The target is a protein containing a LAGLIDADG homing endonuclease domain, from a family of enzymes that cut DNA. The site is a largely helical surface with adjoining loops, where lysines, arginines and glutamates lie among hydrophobic side chains. The binder is an antibody Fv.

Target sequence: MLFVKLEPGYILGFVEGEGTFNLVRYPEGRIRPQFLVFNTNREILESIKETLKVNAPIFEVSRVEDLIKRTKNTYRLQVRSKEDLVKVVRFFEKRRPIVKRDDYKIFKDCFDNWITKR

Starting design: VH: EVQLVESGGGLVQPGGSLRLSCAASGFTISDYFIHWVRQAPGKGLEWVASIYASPDTTYYADSVKGRFTISADTSKNTAYLQMNSLRAEDTAVYYCARETDDDFYYPLAYWGQGTLVTVSS VL: DIQMTQSPSSLSASVGDRVTITCRASQSILNYLAWYQQKPGKAPKLLIYSASNLASGVPSRFSGSRSGTDFTLTISSLQPEDFATYYCQQDLIISSYTFGQGTKVEIK

The two are predicted to dock like this:
């Protein structure tokens, strides 16, 4: 199955609405950056994955968090590996989010600290 | 045709200041990272500073941090390197460089011819 | 910072020889490695990026490869115009680019 390559500006706009740059705290105390994109349309997430050239998984996510107000399953593209996050950072360094500017900065600082160590 | 032209080099005493210019043509400077890379006589290449001017993102090598400031004037399509508190070890040819047109790989594809800075008593 | 160590520092070879230059990164840089050629009095010229991709206009006798943190530039049949100094550069850390110290290739 071939997914459409999306324009960079479309990706930025989509991520401003449907994406998340944040941190994950692991039980042993490690803190790592992650990039998430949510949507009910799995195909758009596959196209984003193809365009960003990441190998990250797309999970099906339960919709029960808000008392089952939704009738469809949501999918989550979840980017956590060092290799994939390098591509995310390189893509967004020239396409800085406006809405998620502060979140991106926190994510990026964590990423930079992680990638420059051991 | 993409071109980068450095200017502003010269002889300066230790502790002095100098401002280098990198005039760009054939592309809009704010669309790319612009870099300064220097080469001391008979030595290798050393990255100095980078700027992405829309919005301003700057990076500096530790050896120049606090002494050098990279900037850009998009209306003149020109990047600058303000060098303060110059030391003898800052003596080098200073190159201006631009990255490729790629979303993910940023090698330095375009270089100017360099401008010589000599810091000597 | 990521240190890039090139070897050898210099070499002499004859026209037609196969020449190999290595560059070792002090930590994993994935495939974010570029090679540059610099002739005396000239600015550097990009040869290879992403470890193995030939830049536009670069002759096919140049190639690059990666094995872990070791990177190799190969010139399959050295030509007189290949007399130059060659530099590797990591571009994984865009806030702190680093170059190898260079390898001078001299034609006997």
């Amino acid at each position: 199955m071939l997914f459409v390559k999306l324009e960079p500006g479309y990706i930025l706009g989509f991520v401003e609405g449907e994406g998340t740059f944040n941190l994950v705290r692991y039980p042993e105390g490690r803190i790592r950056p992650q990039f998430l994109v949510f949507n009910t349309n799995r195909e758009i997430l596959e196209s984003i994955k193809e365009t960003l050239k990441v190998n990250a998984p797309i999970f099906e996510v339960s919709r029960v968090e808000d008392l089952i107000k939704r009738t469809k399953n949501t999918y989550r593209l979840q980017v956590r590996s060092k290799e994939d996050l390098v591509k995310v950072v390189r893509f967004f360094e020239k396409r800085r989010p406006i809405v998620k500017r502060d979140d991106y900065k926190i994510f990026k600082d964590c990423f930079d600290n992680w990638i420059t160590k051991r | 045709e993409v071109q980068l032209v450095e200017s502003g080099g010269g002889l300066v005493q230790p502790g002095g200041s100098l401002r280098l210019s990198c005039a760009a043509s054939g592309f809009t400077i704010s669309d790319y990272f612009i870099h300064w890379v220097r080469q001391a006589p008979g030595k290798g290449l050393e990255w100095v500073a980078s700027i992405y001017a829309s919005p301003d993102t700057t990076y500096y090598a530790d050896s120049v941090k606090g002494r050098f400031t990279i900037s850009a004037d998009t209306s003149k399509n020109t990047a600058y390197l303000q060098m303060n508190s110059l030391r003898a070890e800052d003596t080098a040819v200073y190159y201006c460089a631009r990255e490729t047109d790629d979303d993910f790989y940023y090698p330095l594809a375009y270089w100017g011819q360099g401008t010589l800075v000599t810091v000597s008593s | 910072d990521i240190q890039m160590t090139q070897s050898p520092s210099s070499l002499s070879a004859s026209v037609g020889d196969r020449v190999t230059i290595t560059c070792r990164a002090s930590q994993s840089i994935l495939n974010y490695l570029a090679w540059y050629q610099q002739k005396p009095g000239k600015a550097p010229k990009l040869l290879i990026y992403s470890a193995s991709n030939l830049a536009s206009g670069v002759p096919s006798r140049f190639s690059g490869s990666r094995s872990g943190t070791d990177f190799t530039l190969t010139i399959s049949s050295l030509q007189p115009e290949d007399f130059a100094t060659y530099y590797c550069q990591q571009d994984l850390i865009i806030s702190s680019y680093t170059f190898g110290q260079g390898t001078k290739v001299e034609i006997k």

Nothing here has been tested at the bench: structures and binding outcomes alike are computed. Numbering runs sequentially along each chain. Binder residues and swaps are marked heavy or light, and unmarked residues are the target's.

Trial 1. If a variant with heavy T57V, light Q27E, light Y32H and light I94V were built, would it outbind the starting design?

Result: Probably not; it is predicted to fall short. Light E27 rests against T116 but loses the glutamine's hydrogen bond to the I115 backbone. Light H32 hydrogen-bonds to R90 where tyrosine lay against it, and the shorter light V94 scarcely reaches E93. Heavy V57 gains contact with R96, but that may not repay the thinner light-chain packing.

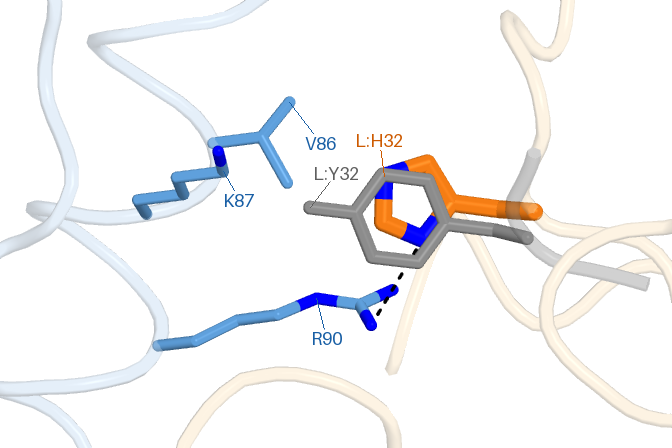
Light Y32H beside the target's V86, K87 and R90, with the old side chain gray, the new one orange and target residues blue. In every panel, a dashed line is a polar contact in that particular model; the discussion ignores those that don't recur across predictions.

Trial 2. With heavy Y52I, heavy T57Y, heavy F104Y and light L92I, is predicted binding tightened or loosened?

Result: Seemingly neither, so the starting design stays. In CDR-H2, heavy I52 still touches K94 but has no hydroxyl to bond with its backbone, while heavy Y57 settles against R96. Heavy Y104 gains a hydrogen bond to the T51 backbone and gives up K87 and F91. Light I92 keeps its hydrophobic contacts but loses a backbone bond to R90. Gains and losses appear to cancel.

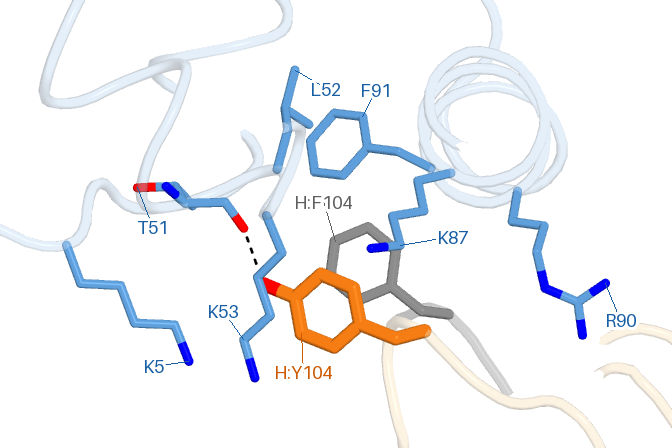
Heavy F104Y among the target's T51, L52, K53, K87, R90 and F91.

Trial 3. Is the interaction likely to be reinforced by heavy D103E, heavy Y106M and light S95N?

Result: No, it is predicted to stay much as it is. In CDR-H3, heavy E103 preserves the salt bridge to R95. Heavy M106 lies along R90 and K94 as tyrosine did, though without bonding to the R90 backbone; their long hydrocarbon stems plausibly suit methionine too. Light N95 only grazes K108 and D112.

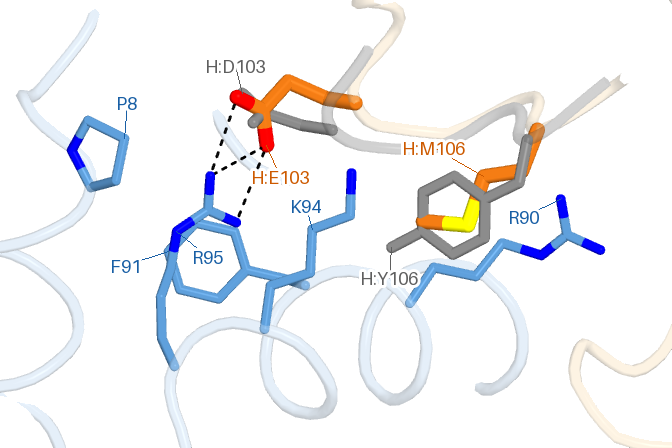
Heavy Y106M and heavy D103E near the target's R90, K94 and R95.

Trial 4. How would heavy Y59W, heavy T100D and light L92W change engagement with the target?

Result: They leave predicted engagement about the same. Light W92, in CDR-L3, keeps the leucine's contacts, reaches K82 and bonds to the I115 backbone. Heavy W59, however, loses the tyrosine's hydrogen bond to E93, which may offset that gain. Heavy D100 merely brushes K94.

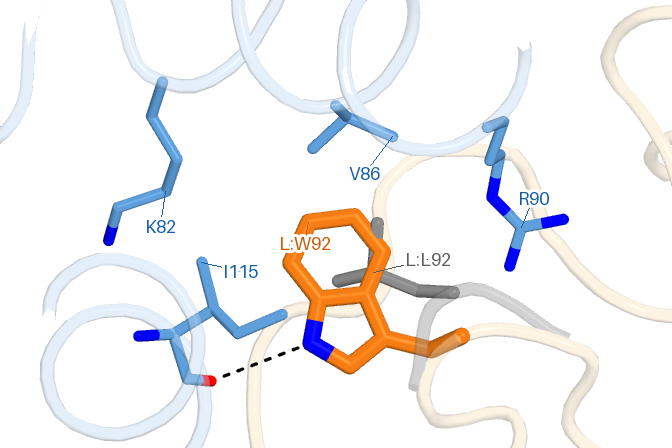
Light L92W beside the target's K82, V86, R90 and I115.

Trial 5. Would a variant carrying heavy F33I, heavy Y52W, heavy Y59Q and light L92Q beat the starting design?

Result: Probably not; it is predicted to fall far short. It cannot be placed reliably on the target, so only the old contacts offer clues. Heavy F33 and heavy Y52 lay against K94, heavy Y59 bonded to E93, and light L92 covered V86 and I115, a greasy patch that polar glutamine may suit poorly. No single swap can be blamed.

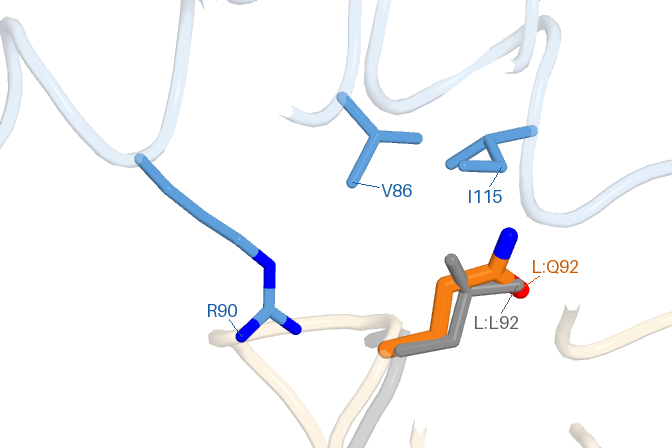
Light L92Q, laid onto the earlier design's pose, near the target's V86, R90 and I115.

Trial 6. Do heavy T57Q, heavy F104E and heavy Y106D tighten or loosen binding?

Result: Neither, going by the prediction. Heavy E104 trades broad hydrophobic contact for a salt bridge to K53. Heavy D106 pairs with the charges of R90 and K94 instead of lying along their stems, and heavy Q57 bonds to the E93 backbone. Charged groups pay to shed water, which may be why the new salt bridges bring no net gain.

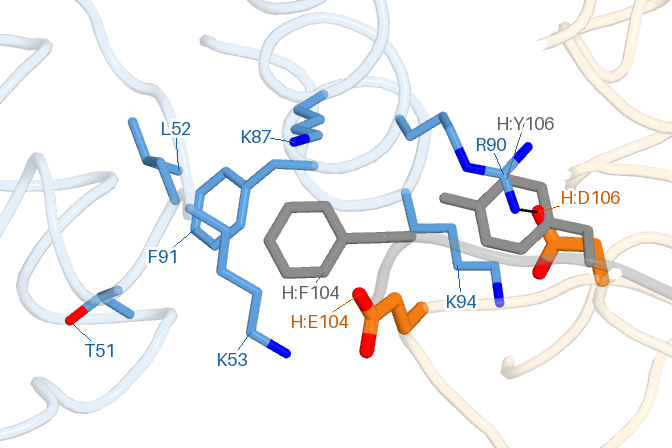
Heavy F104E and heavy Y106D near the target's L52, K53, R90 and K94.

Trial 7. Are heavy Y52D, heavy T57Y, heavy F104V and light I94Y likely to reinforce the interaction?

Result: No, they are predicted to undermine it severely, and no dependable pose emerges. Heavy Y52 had lain against K94, and heavy F104 against L52, K53, K87 and F91; both replacements are much smaller. Light I94Y adds bulk where isoleucine met E93. Yet both rings were replaced in earlier trials without a net loss, so these particular substitutes or their combination may be the trouble.

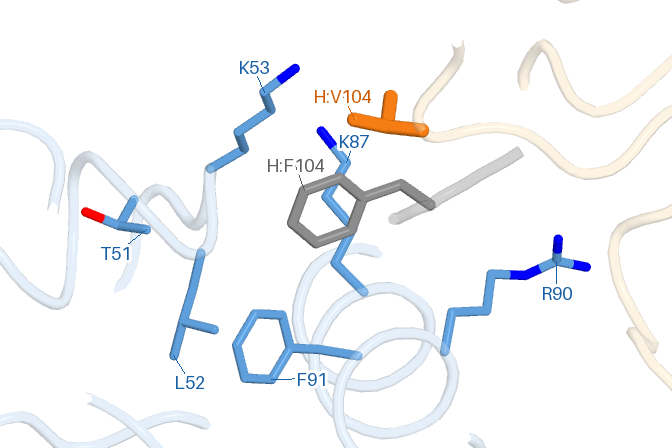
Heavy F104V, laid onto the earlier design's pose, near the target's L52, K53, K87 and F91.

Trial 8. What would heavy D56G, light A55Q, light I93S and light S95E do to engagement?

Result: Predicted engagement is essentially unchanged, and the starting design stays. The first two positions have no lasting target contact before or after. Light S93 loses most of the isoleucine's contact with I115 and T116. Light E95 forms a salt bridge to K108 but also sits near the negative D112, so attraction and repulsion may balance.

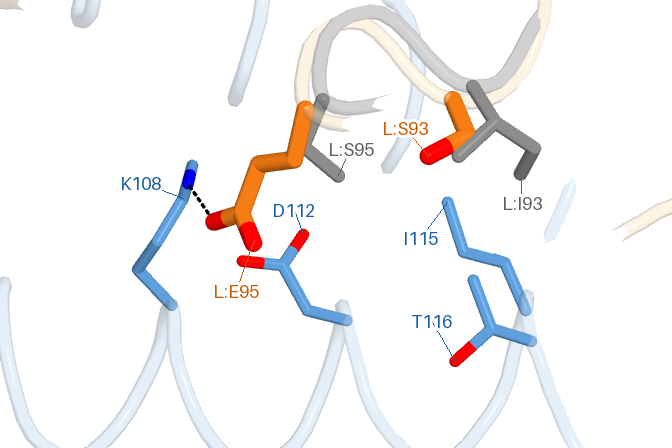
Light I93S and light S95E beside the target's K108, D112, I115 and T116.

Trial 9. Assuming heavy P55S, heavy D103E, light L30F and light L92V were built in, would the variant bind better than the starting design?

Result: Most likely yes, by the prediction, and all four swaps carry forward into the best design so far. Heavy S55 keeps the proline's contact with R96 and adds a hydrogen bond to the E93 backbone. The larger light F30, in CDR-L1, spans K82 as well as E83, while light V92 keeps the leucine's contacts. These gains may outweigh heavy E103 losing the R95 salt bridge here.

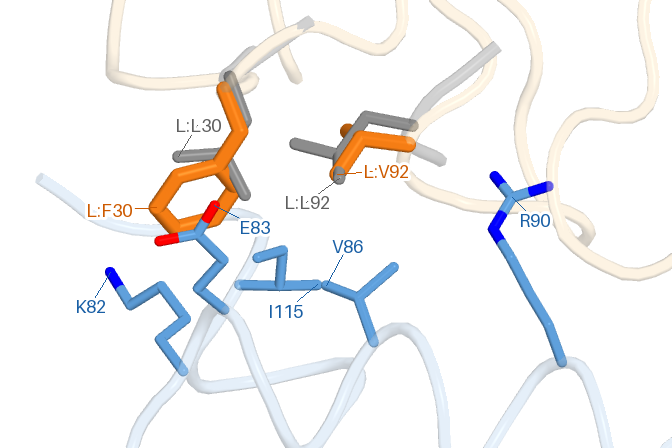
Light L92V and light L30F beside the target's K82, E83, V86, R90 and I115.

Trial 10. With heavy F33W, heavy D56G and light Y97R, is binding tightened or loosened relative to the best design so far?

Result: Tightened, by the look of the model, and all three are kept. The contacts explain little. Heavy W33 only skims E93 and K94, where phenylalanine lay against K94, and the other two positions have no sustained target contact before or after. Light D91 gains a salt bridge to R90, so the effect may be indirect.

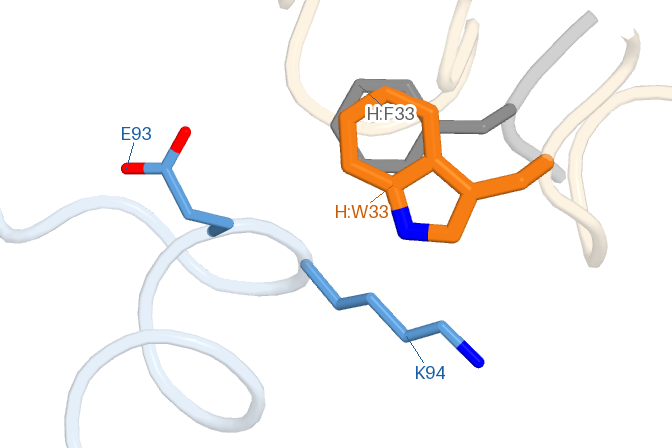
Heavy F33W near the target's E93 and K94.

Trial 11. Is the interaction likely to be reinforced by heavy Y59W, heavy Y106L and light S95N?

Result: No, it is predicted to be undermined, and the swaps are dropped. Heavy Y59 by now hydrogen-bonds to E93, R96 and K108, and tryptophan keeps only E93. Heavy L106 still touches R90 but loses K94 and the bond to the R90 backbone. New hydrogen bonds from light N95 to K108 and D112 apparently cannot compensate.

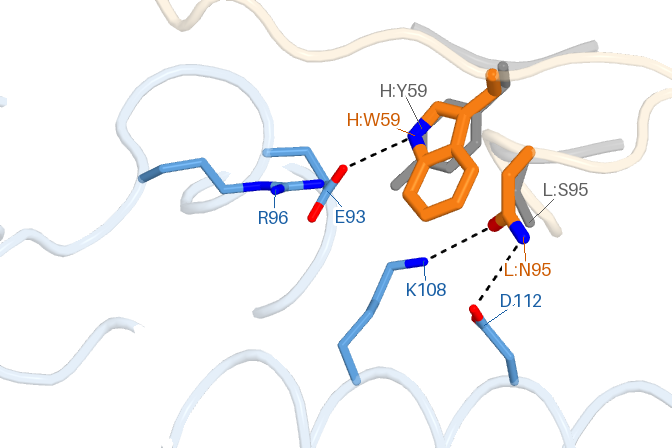
Heavy Y59W and light S95N near the target's E93, R96, K108 and D112.

Trial 12. How would heavy T57S, light I93S and light I94M change engagement?

Result: They strengthen predicted engagement, and all three join the best design so far. Where threonine hardly reached E93, heavy S57 hydrogen-bonds to both its backbone and side chain; losing a methyl group may let the hydroxyl approach. Heavy W33 and heavy Y59 also close against E93. Light S93 keeps I115 but releases T116, and light M94 keeps R90 but releases E93. The closer fit around E93 is a plausible cause, though it is not isolated.

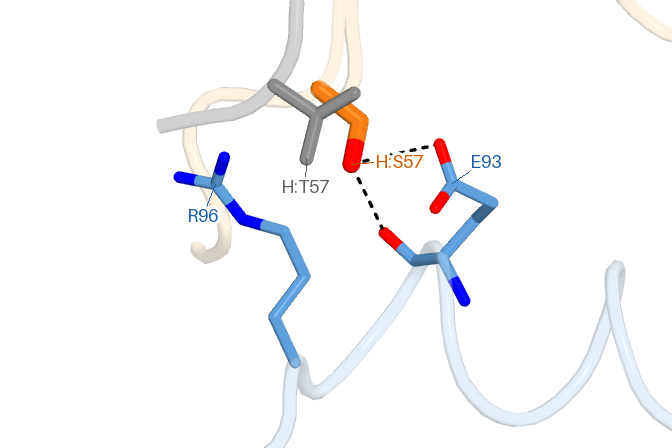
Heavy T57S beside the target's E93 and R96.

Trial 13. If built, would a variant with heavy Y52G, light F30D, light Y32R and light S93A beat the best design so far?

Result: Probably not; it is predicted to fall far short, with no trustworthy pose. The swaps remove the rings that covered K94, K82 and E83, and V86 and R90, and trim light S93 beside I115. In the old pose, light D30 would face the negative E83 and light R32 the positive R90, so repulsion may compound the lost packing.

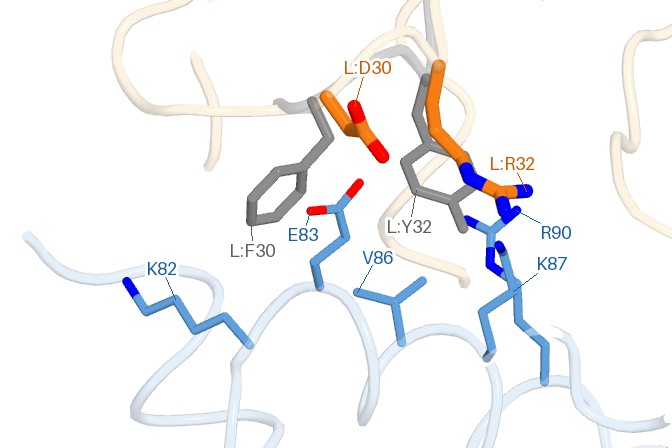
Light Y32R and light F30D, laid onto the earlier design's pose, near the target's K82, E83, V86 and R90.

Trial 14. Do light F30R, light V92F and light S93R tighten or loosen binding?

Result: They loosen it, the prediction suggests, and are set aside. Light R30 forms a salt bridge to E83 but leaves K82. Light F92 adds contact with V86, and light R93 with T116. Meanwhile heavy W33 and heavy Y59 stop lying against E93, so extra bulk in the light chain may shift the heavy chain's fit.

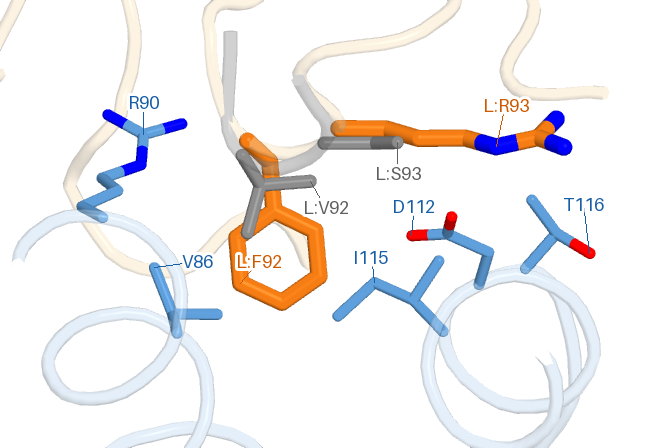
Light V92F and light S93R near the target's V86, R90, I115 and T116.

Trial 15. Are heavy S57I, light F30L and light V92L likely to reinforce the interaction?

Result: No, they are predicted to undermine it, and are not kept. Heavy I57 rests on R96 and has no hydroxyl for the serine's bonds to E93, against which heavy Y59 also stops packing. Light L30 still covers K82 and E83, and light L92 adds V86, so the loss around E93 is the likeliest explanation.

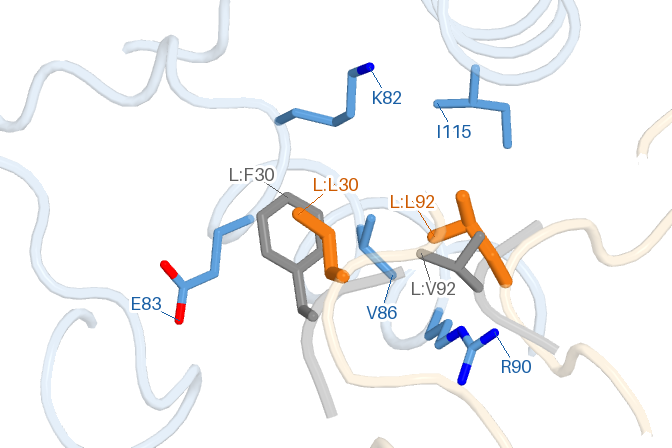
Light V92L and light F30L beside the target's K82, E83, V86, R90 and I115.

The best design overall comes from trial 12 and is predicted to bind far better than the start, in a confidently modelled pose. It carries heavy F33W, P55S, D56G, T57S and D103E, and light L30F, L92V, I93S, I94M and Y97R.

Final design: VH: EVQLVESGGGLVQPGGSLRLSCAASGFTISDYWIHWVRQAPGKGLEWVASIYASSGSTYYADSVKGRFTISADTSKNTAYLQMNSLRAEDTAVYYCARETDDEFYYPLAYWGQGTLVTVSS VL: DIQMTQSPSSLSASVGDRVTITCRASQSIFNYLAWYQQKPGKAPKLLIYSASNLASGVPSRFSGSRSGTDFTLTISSLQPEDFATYYCQQDVSMSSRTFGQGTKVEIK

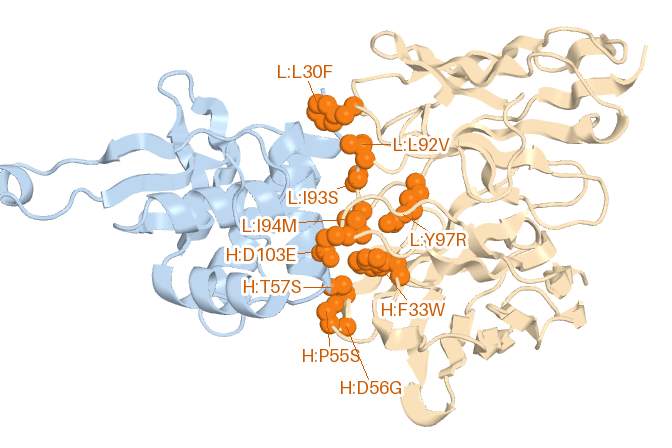
The final complex, with the target pale blue, the binder pale orange and side chains that differ from the start as orange spheres.

The predictions favor a binder that surrounds E93, K94 and R90, though swaps always came in groups and each preference is an inference. Around E93 they favor hydroxyl groups: serine at heavy 55 and 57 and tyrosine at heavy 59, with heavy W33 alongside. K94 takes packing from heavy Y52 and heavy Y106 and a salt bridge from heavy E99, while heavy E103 pairs with R95 in the final model. R90 is flanked by heavy Y106, light Y32 and light M94, and hydrogen-bonds to the backbones of heavy F104, light D91 and light V92.

Toward the edges, the favored side chains are phenylalanine at heavy 104 against L52, K53 and K87, phenylalanine at light 30 over K82 and E83, and a compact hydrophobic residue at light 92 beside I115. The predictions discourage branched hydrophobic residues at heavy 57, aspartate or glycine at heavy 52, replacing light Y32, and placing like charges together. Despite this target's many charges, trading ring packing for salt bridges brings no predicted gain in these trials.